Shaping a minibinder against a Chloroflexota cupin protein

The starting design is an 88-residue minibinder, and its target is a cupin domain-containing protein from Chloroflexota, possibly a single domain of it.

Target sequence: MTLRIIRADEGETVRRTGQPIFEGEVHGHALTGNDSQHIGASLVHFSPGGRTRMHRHTSEQFLFVVSGIGQVGDHDGASTISTGDAVVLPPNTDHWHGAGDTHSPMTHLTVMRTDSETTVL

Starting binder sequence: MKWQLVADFGYEEFAEKLIEKLKERGVEFKSEKTEKSVLIFVPKEKMKEFDKAYEEFLEENKDKLPKDEFPPLYFKYAKYQLNYLKSQ

Here is the predicted structure of the unmutated complex.
């Protein structure tokens, strides 16, 4: 197996607005493909006001804010995150994330195990 | 033709400025207003031309742009926001 470089202009940004896990305007850009055994990674872009609904994953989820100002929250409240911040979400933990009410767009990298299962609340 | 989302502005003024730069440079684009922002798309085959226009837009507006108006959808543009934040 030879290393694979995924170039910044490779692939497509796909509109994900309207999917069950999302509120508002959301676009995705896969980084890993079907050939990745253990790590699923993608970029997710939230327009202002956009966010996930409350959900949980069976694996850890790692987020890294590439650009903008957004929020991560749980049932008790939200915290602001911005370019350069990282978030580690433990398995089976109810949470949401996105641009939220910051008035900013926000793009983050997300990384999870390929066998992770998601429950949208 | 494949359209690449290249910008998402919460402040319409800056979307208008980028659009003016794209028109000035002859870069094909389309725009779409959403509830809270303006999306700008360019054809994927025109991304190099977009890059030049975007760099000029940033240079002309970098001291006026809010920290939250640099939304790169792929890593290519993250460096511009990081450089801007370091200059504050």
């Amino acid at each position: 197996m030879t290393l694979r470089i995924i170039r910044a202009d490779e692939g497509e940004t796909v509109r994900r607005t309207g999917q069950p896990i999302f509120e508002g305007e959301v676009h995705g850009h896969a980084l890993t493909g079907n050939d990745s055994q253990h790590i699923g990674a993608s970029l997710v872009h939230f327009s202002p006001g956009g966010r996930t609904r409350m959900h949980r994953h069976t694996s850890e989820q790692f987020l890294f804010v590439v650009s903008g100002i957004g929020q991560v929250g749980d049932h008790d409240g939200a915290s602001t995150i911005s370019t350069g911040d990282a978030v580690v979400l433990p398995p089976n933990t109810d949470h949401w994330h996105g641009a939220g009410d910051t008035h900013s767009p926000m793009t983050h990298l997300t990384v999870m195990r390929t066998d992770s299962e998601t429950t949208v609340l | 033709m494949k359209w690449q989302l290249v910008a998402d502005f919460g402040y319409e003024e800056f979307a208008e400025k980028l659009i003016e730069k794209l028109k000035e440079r002859g870069v094909e684009f389309k725009s779409e207003k959403t509830e809270k922002s303006v999306l700008i798309f360019v054809p994927k085959e025109k991304m190099k031309e977009f890059d030049k226009a975007y760099e000029e837009f940033l240079e002309e507006n970098k001291d006026k742009l809010p920290k939250d108006e640099f939304p790169p959808l792929y890593f290519k543009y993250a460096k511009y926001q990081l450089n801007y934040l370091k200059s504050q």

All structures and binding outcomes here are computed predictions, and none has been tested by experiment. Residues are the binder's unless marked as the target's.

On the binder's first strand, Q4 hydrogen-bonds to target T13, L5 rests on target H27, and D8 hydrogen-bonds to target H45 and S47. From the second strand, E32 forms a salt bridge with target R15. In the third helix, F75 and A78 lie against target V66, while Q81 hydrogen-bonds to target S67 and T83. Each step makes several swaps in the incumbent, the best design so far, and is judged against it.

Q: Is predicted binding gained or reduced with G10S and P72V?

A: Gained, and both loop swaps carry forward. G10 only grazes target P48 and H103, whereas S10 hydrogen-bonds to the H103 backbone. V72 makes a backbone hydrogen bond to target S67, plausibly because valine has the amide hydrogen that proline lacks. Y11 also gains a hydrogen bond to target H103. Either swap could be responsible.

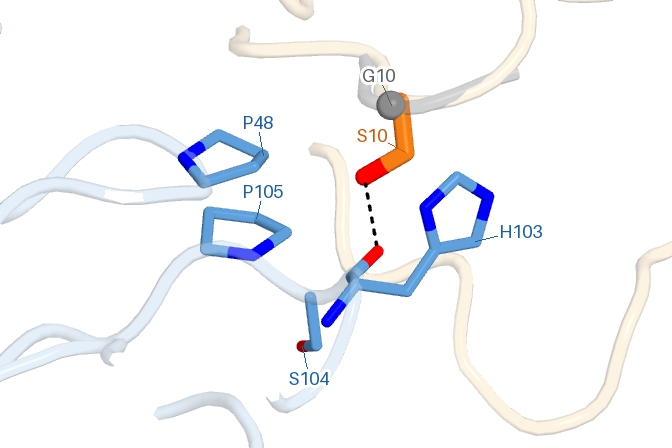
G10S near target P48 and H103, with the old side chain gray, the new one orange and target residues blue. Here and below, any dashes link polar atoms that lie close in one sampled model; the discussion ignores those that don't recur across predictions.

Q: True or false: in the model, Y11L, E32K and L85M would favor binding relative to the incumbent.

A: False; they are predicted to disfavor it, so the incumbent stays. L11 gives up the tyrosine's hydrogen bond and packing with target H103, and S10 loses its bond there too. Reversing the charge at strand position 32 trades a salt bridge with target R15 for one with target E25, but leaves like charges close either way. M85 just brushes target S82. The loosened hold on target H103 may be the main cost.

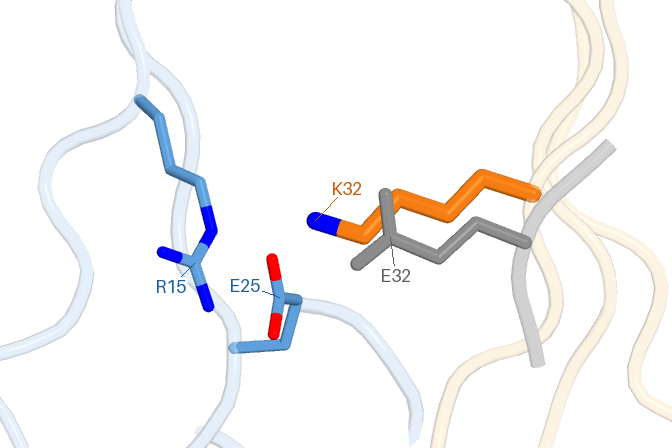
E32K beside target R15 and E25.

Q: I'm curious: do L5R and D68E leave the modelled target bound more firmly?

A: No, far less firmly, and both are dropped. The prediction finds no reliable arrangement, so new contacts cannot be read. L5 had packed on target T13 and H27, where a long, charged arginine may fit poorly, while loop residue D68 had only skimmed the target around H103.

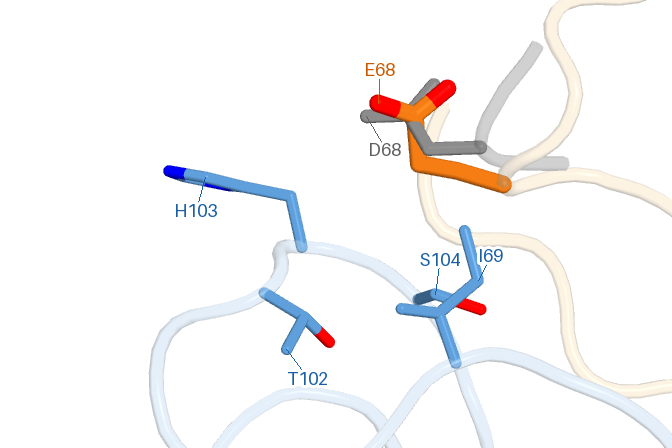
D68E near target I69, T102, H103 and S104.

Q: With Q4L and L73V, is computed binding gained or reduced?

A: Gained, giving a new incumbent. L4 replaces the glutamine's hydrogen bonds to target G11 and T13 with packing on target D9 and E12. Its neighbor W3 now pairs backbone to backbone with target T13, L5 reaches target H45, and F41 meets target H27. In the loop, V73 keeps the leucine's contact with target H45. The first strand seems better seated, though neither swap is tested alone.

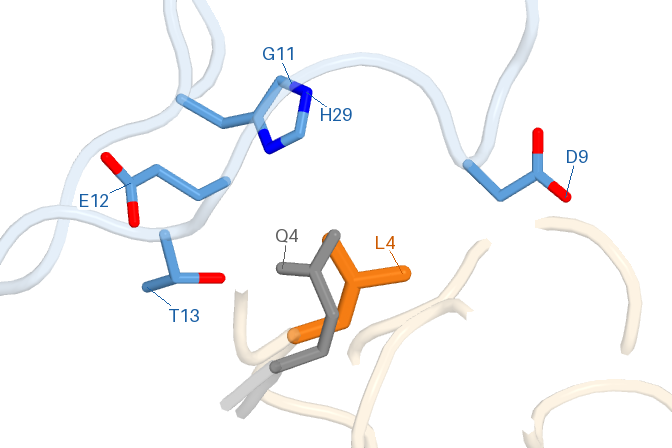
Q4L among target D9, G11, E12 and T13.

Q: True or false: D8I, Y54M and K67P would improve predicted binding.

A: True, and all three are kept. I8 loses the aspartate's hydrogen bonds but still packs on target S47 and P105. Covering a proline ring with a nonpolar side chain may be cheaper than stripping water from a charged one. M54, in the second helix, makes no lasting contact, and loop residue P67 grazes target I69. Elsewhere, F75 adds target F64, M47 meets target D9, and D68 settles on target H103.

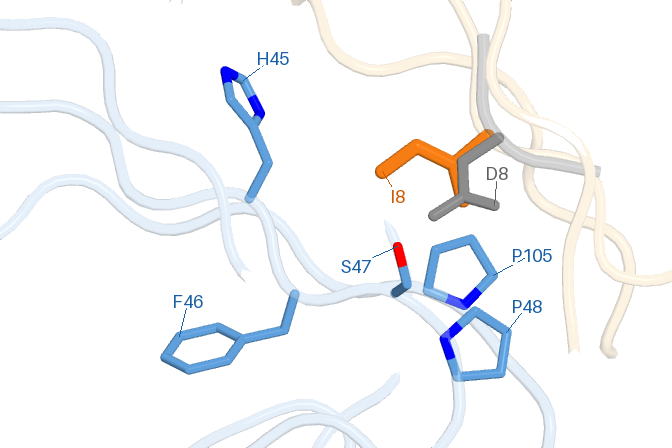
D8I beside target H45, S47 and P105.

Q: Would V38T and N83E be expected to hold the target more firmly than the incumbent does?

A: No, about as firmly, so neither is adopted here. Position 38 on the third strand and position 83 on the third helix have no stable target contact before or after, which fits the lack of change.

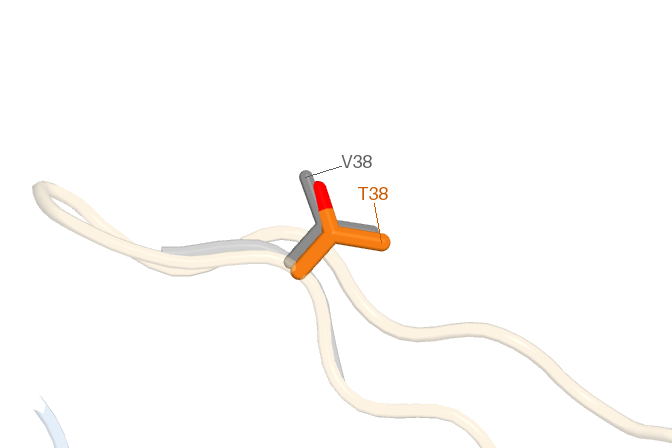
V38T, with no target residue near enough to draw.

Q: Is modelled binding gained or reduced with F70I, V73I and Y74N?

A: Neither; it is essentially unchanged, and the incumbent stands. Within this loop, I70 keeps target G68 and I69 but loses target P105, I73 still packs on target H45, and N74, like the tyrosine, only skims target A8 and V66. M47 slips off target D9. Enough packing appears to survive.

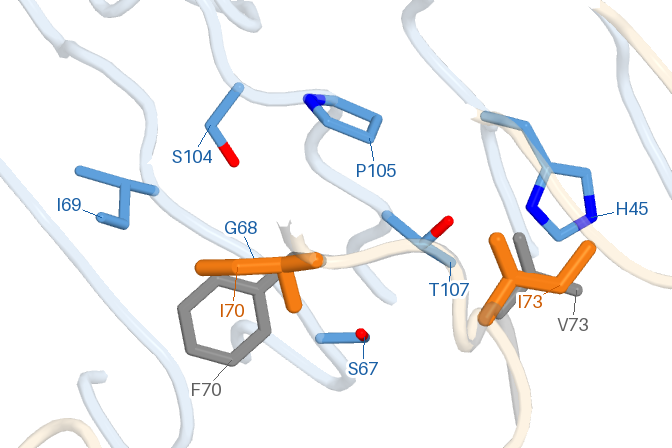
F70I and V73I near target H45, G68, I69 and P105.

Q: True or false: T34A, K44F and F75W would favor binding in the prediction.

A: False; they strongly disfavor it and are discarded. A34 loses the threonine's packing on target E25. W75 keeps target V66 but loses target F64, perhaps because the larger ring cannot sit the same way. F44, in the second helix, packs on target D9 and E10, but an aromatic ring is probably a poorer partner for these acidic residues than lysine.

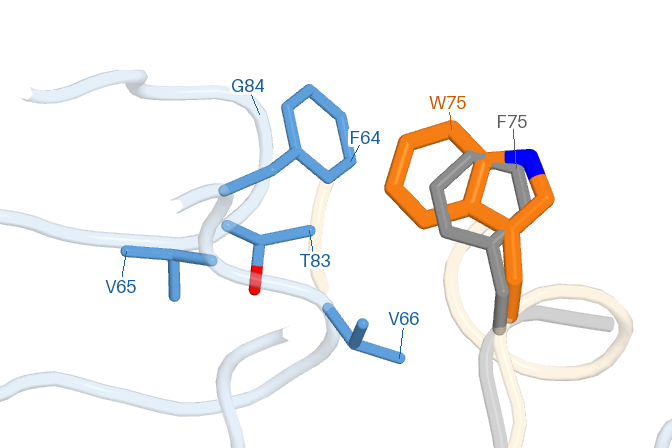
F75W beside target F64 and V66.

Q: I'd appreciate your insight: do K2M and V73F make the predicted complex firmer?

A: No, it is less firm, and the incumbent remains. M2 packs on target G11 as well as E12, F73 stays on target H45, and Y74 gains target A8. These contacts do not explain the decline. Removing a positive charge beside target E12, or adding bulk at 73, might.

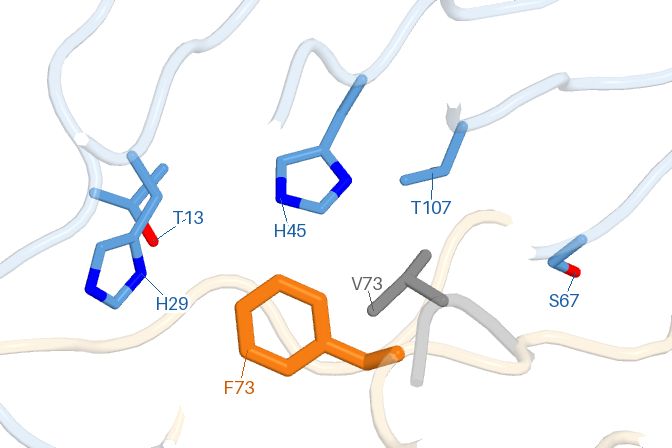
V73F near target H29, H45 and T107.

Q: Do E32N, K44F and Y74Q bring a gain or a reduction in predicted binding?

A: A large reduction, so none is kept. N32 escapes the repulsion from target E25 but forfeits the salt bridge to target R15. F44 merely brushes target D9 and G11, and Q74 retains only a faint touch on target V66. K44F now features in two steep declines, which casts suspicion on it without isolating it.

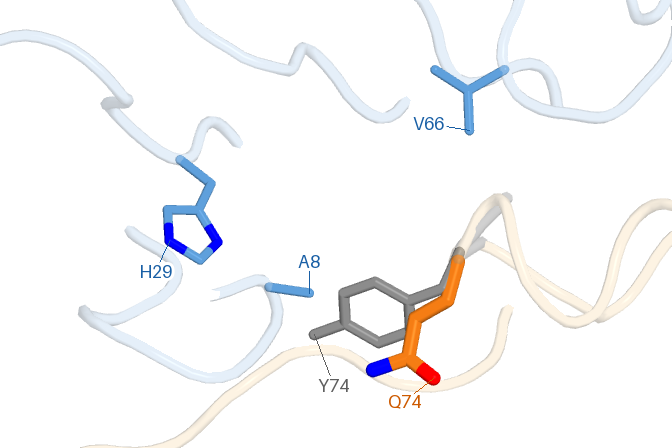
Y74Q near target A8, H29 and V66.

Q: True or false: W3N, S10L and V73A would strengthen computed binding.

A: False; they weaken it greatly and are set aside. N3 preserves the backbone pairing with target T13. L10 packs on target P48 but has no hydroxyl to bond with the backbone of target H103, which D68 also leaves. A73 scarcely reaches target H45. Both losses are plausible causes, and a new bond from Q81 to the target G68 backbone does not make up the difference.

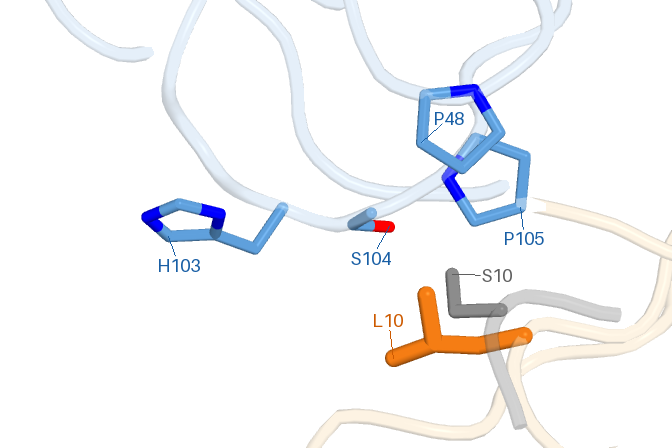
S10L beside target P48 and H103.

Q: Is the target modelled as more firmly bound with L4V, L5V and Y74V?

A: No, much less firmly, and the incumbent holds. On the first strand, V4 only grazes the target where leucine packed on D9 and E12. V5 keeps target T13 and H45 but loses target H27, which L39 now touches. V74 has no lasting contact. Valine seems too short to do the leucines' work.

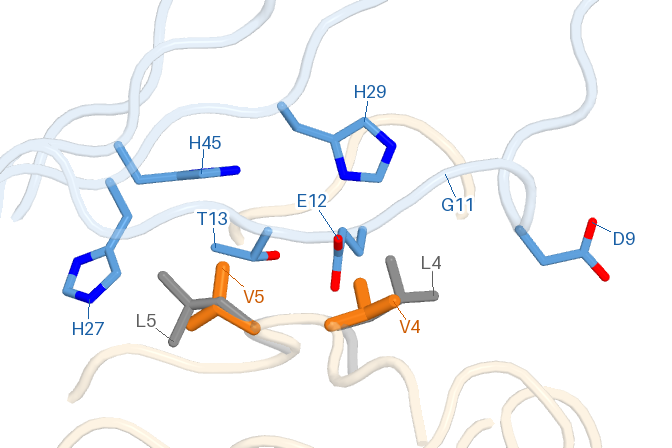
L5V and L4V near target D9, E12, T13, H27 and H45.

Q: Is predicted binding gained or reduced with E28K and Q81L?

A: Gained, and the pair joins the incumbent. Neither loop position 28 nor helix position 81 holds a steady target contact on either side of the swap, Q81 having already lost its starting bonds. F70 even lets go of target I69. The contacts leave this gain unexplained.

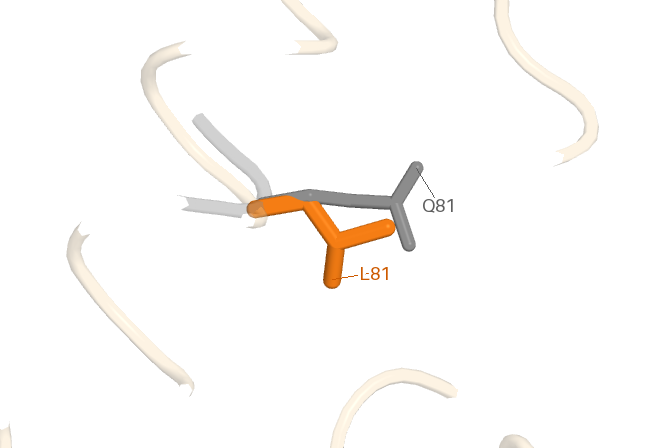
Q81L, with no target residue close enough to show.

Q: True or false: I8T and S10W would favor modelled binding over the incumbent.

A: False; they heavily disfavor it and are rejected. No dependable pose emerges. Threonine offers less nonpolar surface than I8 laid on target S47 and P105, and tryptophan may be too bulky where S10 bonded to the target H103 backbone.

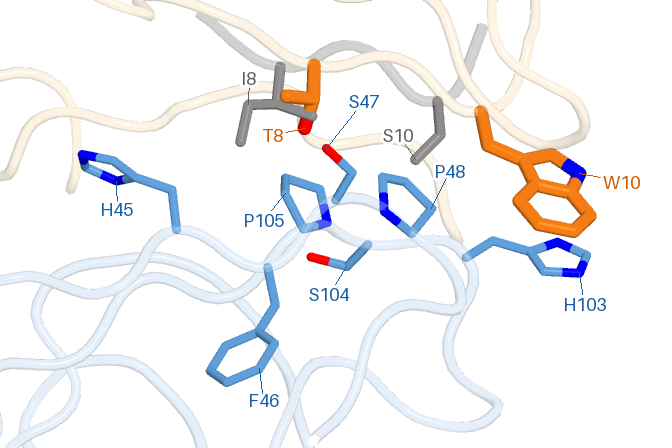
I8T and S10W near target S47, H103 and P105.

Q: I wonder whether K2H, S37L and F70T leave the target held more firmly in the prediction. Do they?

A: No, far less firmly, and nothing is carried over. The binder's placement becomes uncertain. Previously K2 packed on target E12, S37 of the third strand on target P48, and F70 on target G68. All three change in size or polarity, so the blame cannot be assigned.

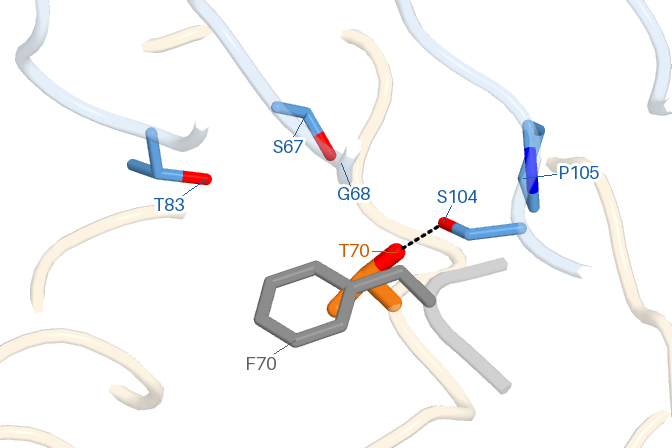
F70T near target S67, G68 and P105.

Q: With S10E and M47V, is expected binding gained or reduced?

A: Sharply reduced, leaving the incumbent in place. E10 hardly touches target H103, and its carboxylate cannot donate a hydrogen bond as serine can. V47, in the second helix, still packs on target D9, while L82 comes off target T83. The lost serine bond is a likely contributor.

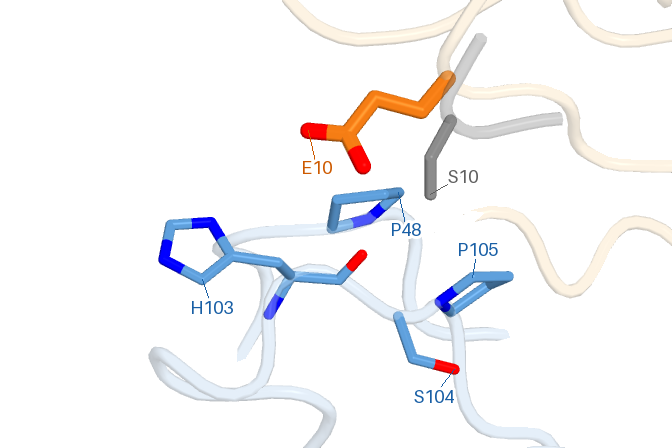
S10E beside target P48 and H103.

Q: True or false: K36H and F70L would help computed binding.

A: False; they harm it considerably and are not retained. In the loops, H36 only brushes target P48 and L70 only brushes target G68, where their predecessors packed. A78 loses target S67, though L81 gains target T83. Since isoleucine was tolerated at 70 in an earlier design, shape may matter there more than having a ring.

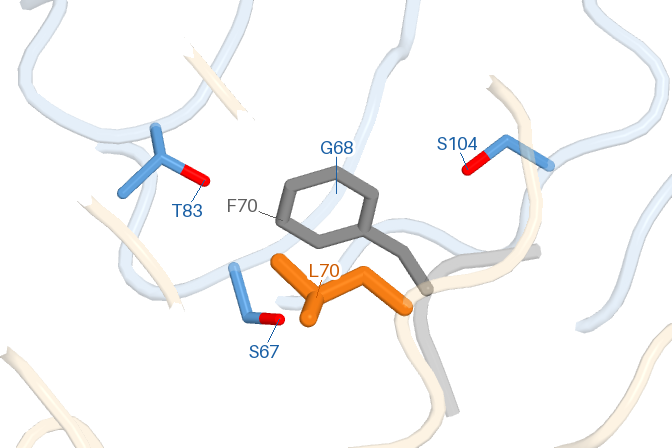
F70L near target S67, G68 and T83.

Q: Do V38T, K46E and N83E leave the modelled target bound more firmly?

A: Yes, more firmly, and all three enter the incumbent. None makes steady target contact before or after. V38T and N83E together made little difference earlier, which points to K46E in the second helix, although the incumbent has changed since. The contacts offer no mechanism.

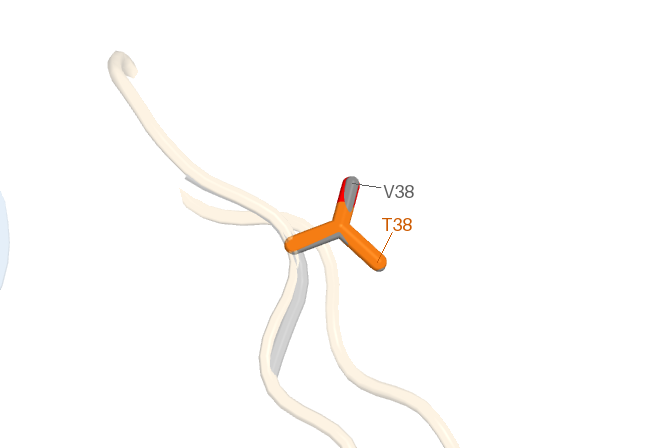
V38T, with no target residue within drawing range.

Q: Is predicted binding gained or reduced with L5F and F70L?

A: Greatly reduced, so both are dropped. The model cannot place the binder with confidence. L5 had packed on target T13, H27 and H45, a site that may not accommodate a rigid ring, and F70 had covered target S67 and G68. F70L also appeared in an earlier decline, so either swap could matter.

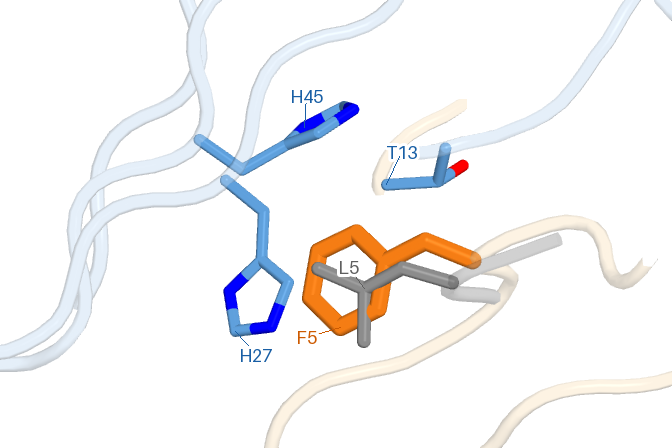
L5F among target T13, H27 and H45.

The best design overall is the incumbent formed by V38T, K46E and N83E, which also carries Q4L, D8I, G10S, E28K, Y54M, K67P, P72V, L73V and Q81L. Its interface is confidently modelled, and it is predicted to bind far better than the start.

Final binder sequence: MKWLLVAIFSYEEFAEKLIEKLKERGVKFKSEKTEKSTLIFVPKEEMKEFDKAMEEFLEENKDKLPPDEFPVVYFKYAKYLLEYLKSQ

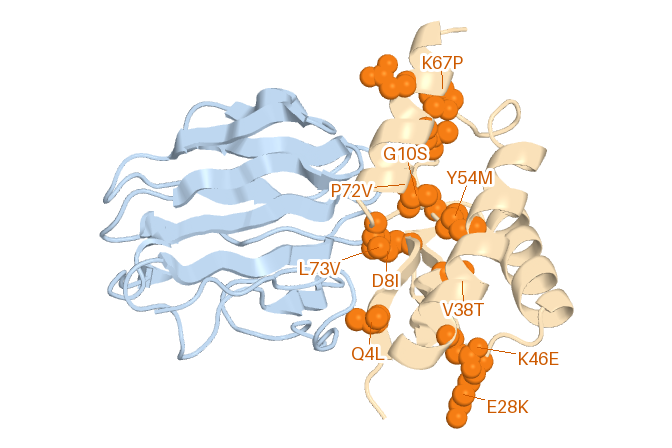
The final complex, with the target pale blue, the binder pale orange and side chains that differ from the start as orange spheres.

The predictions favor a first strand whose backbone bonds to target T13 and which presents medium-sized nonpolar side chains: L4 on target D9 and E12, L5 on target T13, H27 and H45, and I8 on target S47 and P105. Just beyond it, they favor a small hydrogen-bond donor, S10, for the backbone of target H103.

Along the later loop and third helix, they favor phenylalanine or perhaps isoleucine at 70 over target G68, a free backbone amide at 72 for target S67, valine or isoleucine at 73 on target H45, and F75 against target F64 and V66. At the edges, the favored designs keep K2 and K44 by the acidic target E12 and D9, T34 on target E25, and K36 and S37 on target P48.

Predicted binding falls in designs that replace L5 or S10, shorten L4, put leucine or threonine at 70, make 73 tiny or aromatic, enlarge F75, or put phenylalanine at 44. Because swaps always come in groups, these are patterns to avoid, and no single one is a proven cause.